Student: The target is a thiosulfate sulfurtransferase from Actinomycetota, with this sequence: MVERPCASSGVRDRNRTRAQLMTDIDLTELTERRDELVVLDVRALWEFDGSYGNDCCRRQGHIPGAIHFDVQELLTMGEVEVRERLGLPEGTEVVAYCHSGSRSQMATQALRALGFNARNYRGSWHEYAASDLPLEI

The starting design is a 91-residue minibinder: RISILFLLFKNGLVSLEDVSDVLGDYSESRPKKEAIENSFEFFESLMSYGVDLKKKGEMDEEIKDKFKDILKYMPEDYPDLRKEIIEKVIN

What is the site like?

Tutor: The target offers nonpolar helical residues such as L75, M106 and A110, the aromatics W46 and Y52, and polar groups including Q72, R103 and the loop around H99. Every structure, and every gain, loss or tie we discuss, is a computational estimate, not a measurement.

Student: True or false: I4T would cost the binder some binding.

Tutor: True, binding is predicted to fall. Threonine makes this helix 1 position smaller and more polar, but neither design has a reliable pose, so contacts cannot explain the loss.

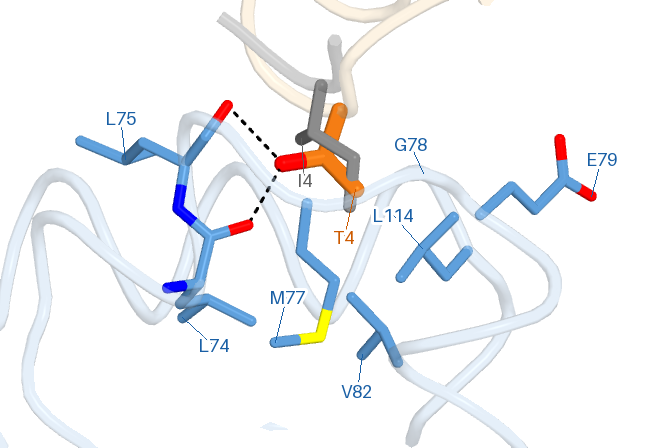
I4T near target L75, M77 and L114, with the old side chain gray, the new one orange and target residues blue. In every panel, a dashed line is a polar contact in that particular model; the description keeps to bonds found in a majority of the models.

Student: Suppose I4L and R30K were present. Would this be a poorer binder?

Tutor: No, it is modelled as about as good. Helix 1 keeps a nonpolar side chain and the loop keeps a positive charge. There is still no dependable pose, and the start remains the current lead.

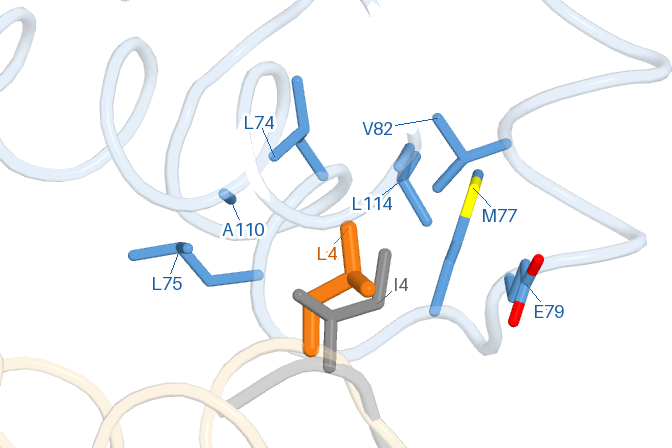
I4L near target L75, A110 and L114.

Student: Would the variant with S3N and V22E be preferred over the current lead?

Tutor: No, the lead is expected to bind better. A loop serine becomes a larger amide and helix 2 gains a negative charge. Without a trustworthy pose, neither replacement can be singled out.

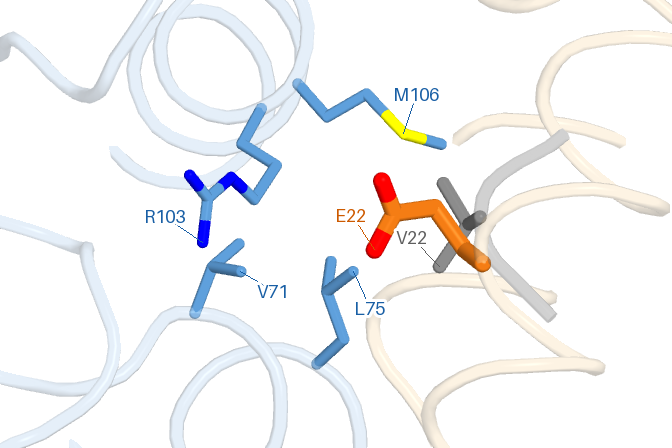
V22E near target R103 and M106.

Student: If we make L8V and E41K, do we lose affinity?

Tutor: No, predicted affinity rises, and this becomes the current lead. A credible pose emerges, with V8 in helix 1 against target A110 and K41 in helix 3 against target T76. The shorter valine may let the helix sit closer, though this variant cannot divide the credit.

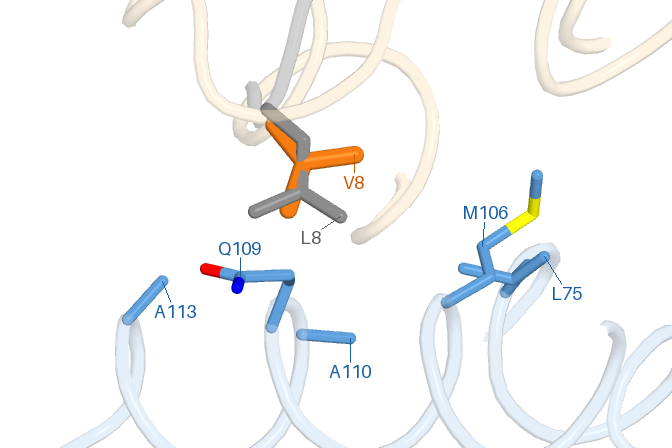
L8V near target M106, A110 and A113.

Student: True or false: K32E with F42I would cost some binding.

Tutor: False; computed binding is retained, and the lead stays. Loop residue 32 loses its contact with target W46 and its hydrogen bond to S51. In helix 3, the smaller I42 keeps target Q72 but loses T76. Two gains may compensate: binder D25 forms a salt bridge with target R103, and binder P31 meets target Y52.

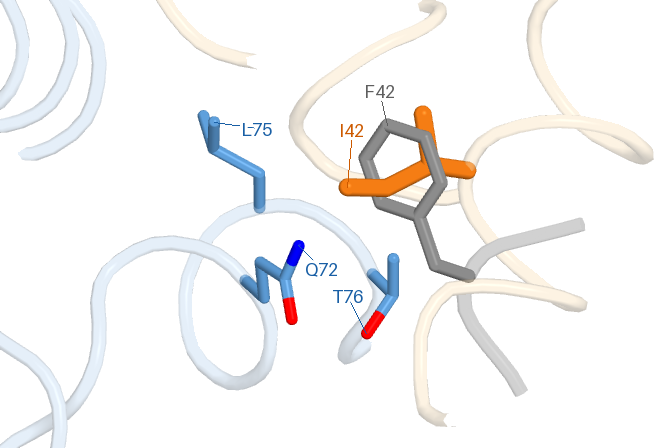
F42I near target Q72, L75 and T76.

Student: Is the variant with S3F and L23K better, worse or the same?

Tutor: Much worse, by prediction. Loop residue S3 rests against target T76, and L23 in helix 2 grazes target Q72; the variant has no reliable pose. A bulky ring may crowd the first spot, or a charge may disturb the nonpolar packing of helix 2.

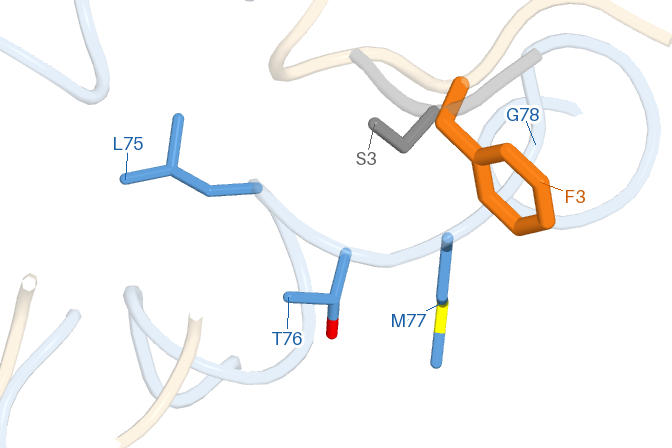
S3F near target L75, T76 and M77.

Student: Can the R30Q variant out-bind the current lead?

Tutor: No, it is predicted to fall far short. Loop residue R30 only brushes target W46 and Y52, yet with glutamine the pose becomes uncertain. Arginine's positive charge may suit those aromatic rings, although such light contacts hardly explain so large a loss.

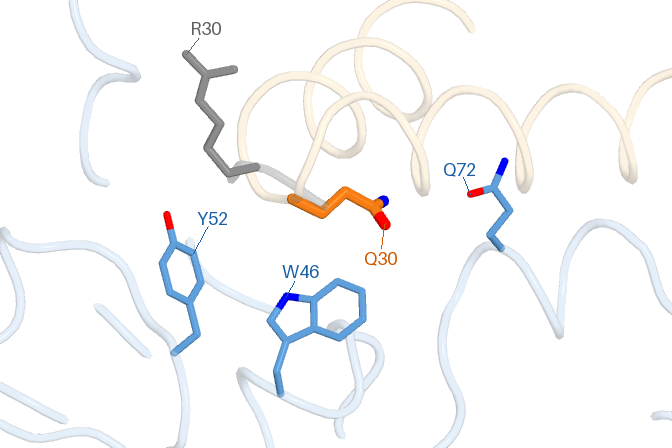
R30Q near target W46 and Y52.

Student: Suppose L13E were present. Would binding be poorer?

Tutor: Yes, far poorer in the model. Loop residue L13 lightly touches target Q109 and A113, and with glutamate no clear pose remains. A charge may be hard to accommodate where leucine sits partly sheltered from water.

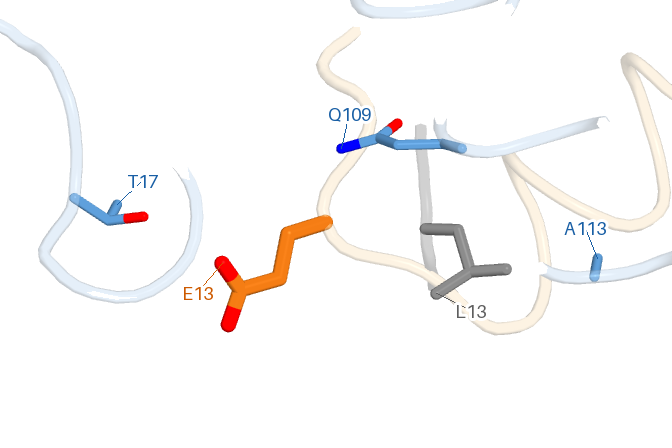
L13E near target Q109 and A113.

Student: Would S29L with K41R be preferred?

Tutor: No, the lead is expected to bind far better. Loop residue S29 skims target W46 and Y52, while K41 lies against target T76; the variant cannot be placed reliably. Both replacements add bulk, but which one matters is unresolved.

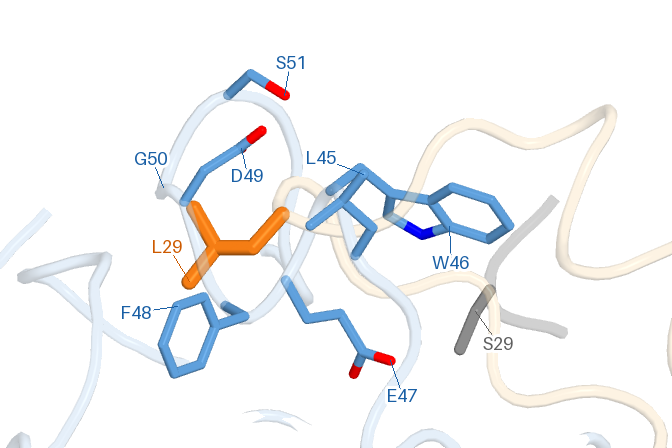
S29L, with the variant laid onto the earlier design's pose, near target W46, E47 and S51.

Student: If we make V22G, do we lose affinity?

Tutor: No, predicted affinity rises greatly, and V22G joins L8V and E41K in the current lead. V22 in helix 2 presses against target R103 and M106, whereas glycine only grazes them and S102. Binder D18 now reaches target M106, and binder D25 contacts target H99 and hydrogen-bonds to its backbone, although binder K41 leaves target T76. Removing the side chain probably lets helix 2 settle closer, outweighing glycine's usual cost to a helix.

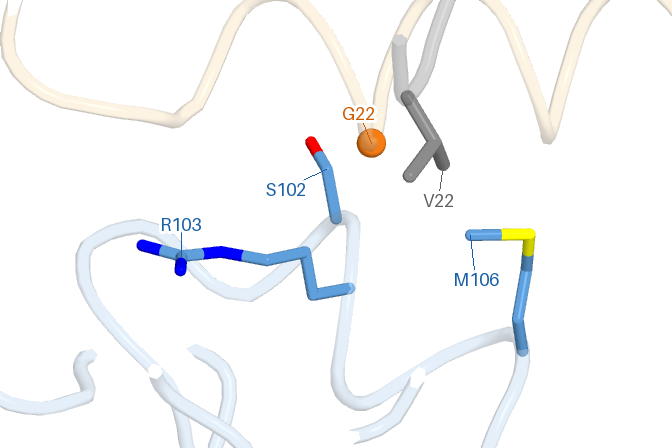
V22G near target S102, R103 and M106.

Student: Is N38A better, worse or the same?

Tutor: Worse, as computed. N38 in helix 3 lightly touches target D70, Q72 and E73; alanine brushes only Q72. Binder E34 gains target W46, while binder S27 loses target N54. An amide plausibly suits this polar patch better than a methyl group.

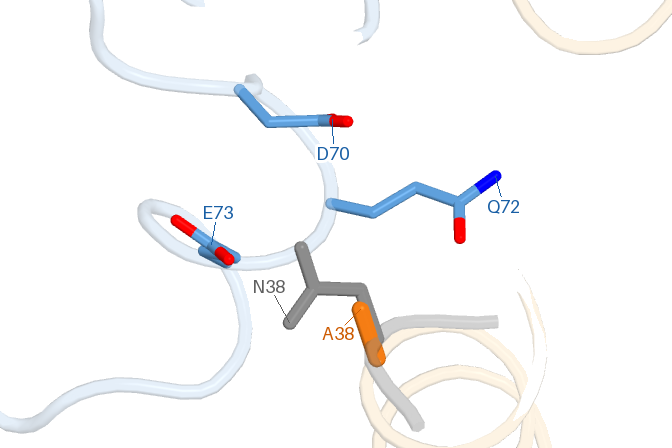
N38A near target D70, Q72 and E73.

Student: Can D69E out-bind the current lead?

Tutor: No, it falls far short in the prediction. D69 in helix 4 has no lasting target contact, yet lengthening it by one carbon leaves no dependable pose. The contacts do not explain this.

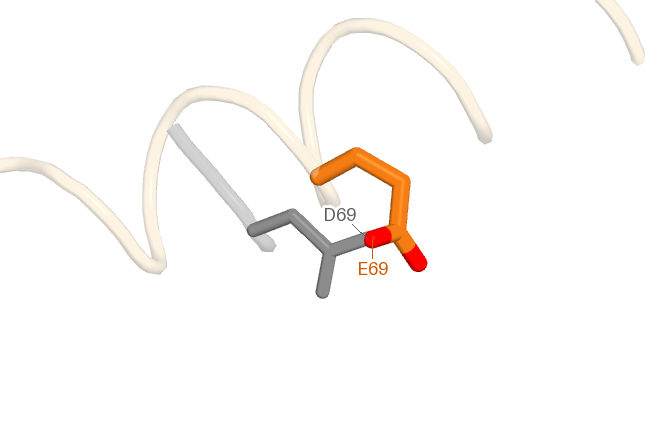
D69E, with the variant laid onto the earlier design's pose and no target residue close enough to draw.

Student: True or false: L13F with F42D would cost some binding.

Tutor: True, the predicted loss is large. In the lead, L13 skims target Q109 and A113, and F42 covers target Q72, L75 and T76; the variant has no convincing pose. Aspartate is probably a poor substitute for a ring against leucine, but added bulk at binder position 13 may also hurt.

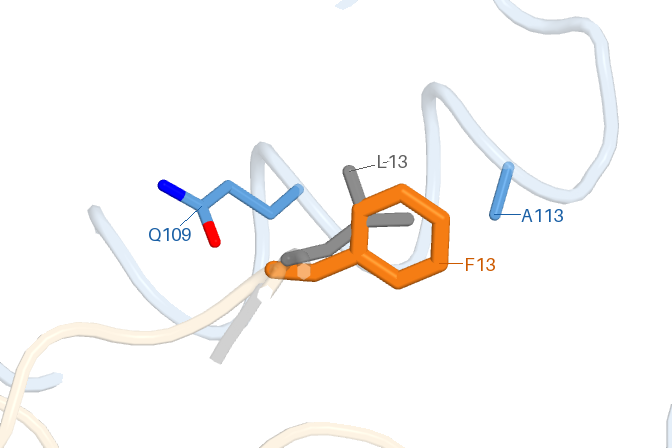
L13F near target Q109 and A113.

Student: Suppose I4L and N38A were present together. Would this be a poorer binder?

Tutor: Yes, a far poorer one, as modelled. Binder I4 makes backbone hydrogen bonds with target L75 and M77 and nestles among L75, G78, E79, A110 and L114. Leucine loses the M77 bond and the G78 and E79 contacts. Binder A38 gains a backbone hydrogen bond to target Q72, and binder E34 meets target W46, but binder D25 loses its bond to target H99 and its packing against S100. Since N38A alone costs less, isoleucine's shape seems to matter here. The earlier tie involving I4L comes from a design with no settled pose to disturb.

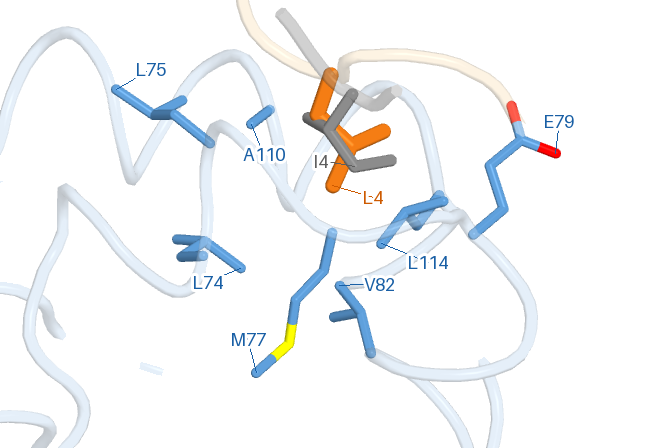
I4L near target L75, M77, E79 and A110.

Student: Would Y26F with S39E be preferred over the current lead?

Tutor: No, the lead is predicted to bind far better. Loop residue Y26 contacts target A44, Q72 and R103, but phenylalanine keeps only Q72. In helix 3, position 39 loses its faint touch on target Q72. Binder I4 and V14 gain contacts, yet binder D18 loses target M106, and binder D25 loses its bond to target H99 and its packing against S100. The tyrosine hydroxyl may help seat this region, or the new charge may displace it.

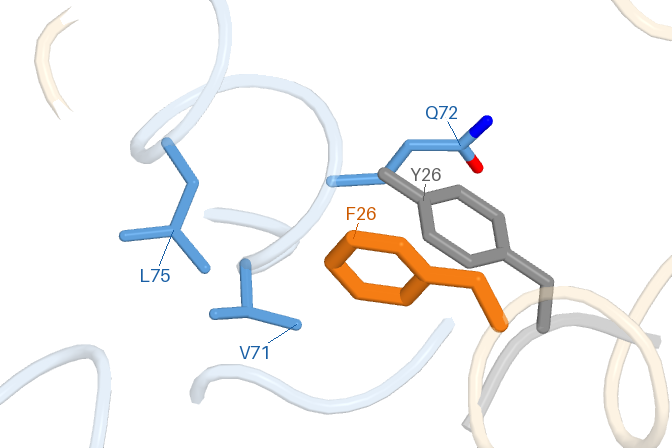
Y26F, with the old binder laid onto the new pose, near target V71, Q72 and L75.

Student: If we make V8L, do we lose affinity?

Tutor: Yes, computed affinity falls sharply. V8 sits against target A110, and restoring leucine leaves no reliable pose, even with K41 and G22 present. This isolates binder position 8 and suggests that the space is too tight for leucine.

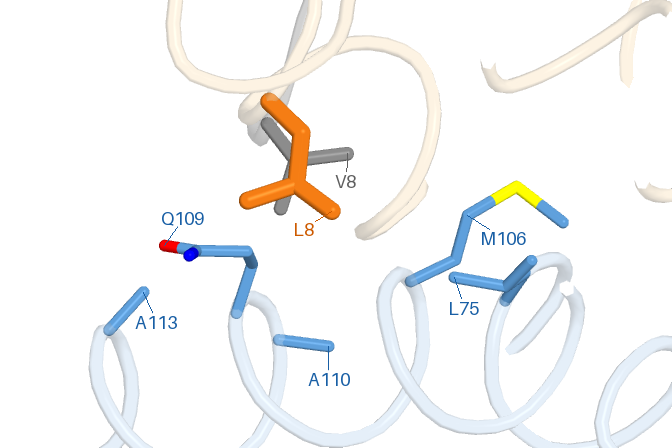
V8L near target M106, A110 and A113.

Student: Which design is best overall?

Tutor: The one carrying L8V, V22G and E41K, which has a confidently modelled interface and is predicted to bind far better than the start: RISILFLVFKNGLVSLEDVSDGLGDYSESRPKKEAIENSFKFFESLMSYGVDLKKKGEMDEEIKDKFKDILKYMPEDYPDLRKEIIEKVIN

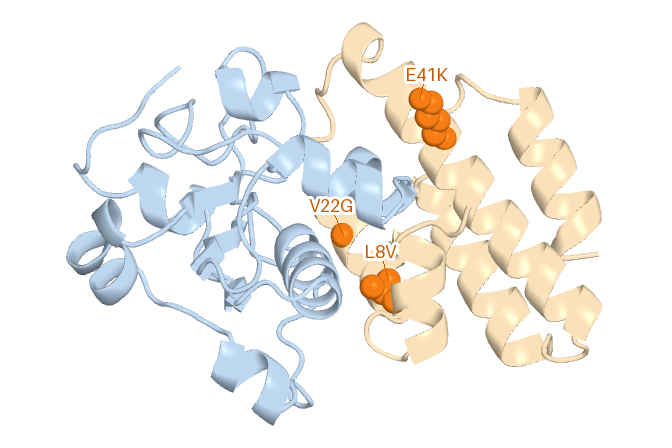
The whole final complex, with the target pale blue, the binder pale orange and side chains that differ from the start as orange spheres.

Student: What does this target want from a binder?

Tutor: The predictions favor closely fitted nonpolar side chains on helix 1: isoleucine at 4 and valine at 8 against target A110, with the backbones of binder I4 and L5 bonded to target L75. Nearby, binder R1 forms a salt bridge with target E81. On helix 2 they favor glycine at 22, with D18 against target M106 and D25 bonding to target H99, S100 and R103. Binder R30, P31 and A35 cover target W46, while the rings of binder Y26 and F42 meet target Q72, although isoleucine at 42 is tolerated in one paired variant.

They also favor keeping binder R30, N38 and, for no evident reason, D69. They disfavor extra bulk at 8 or 22 and a negative charge at 13. Less certainly, because these replacements come in pairs, they argue against a ring at 3, leucine at 4, losing the hydroxyl at 26 and an acid at 42.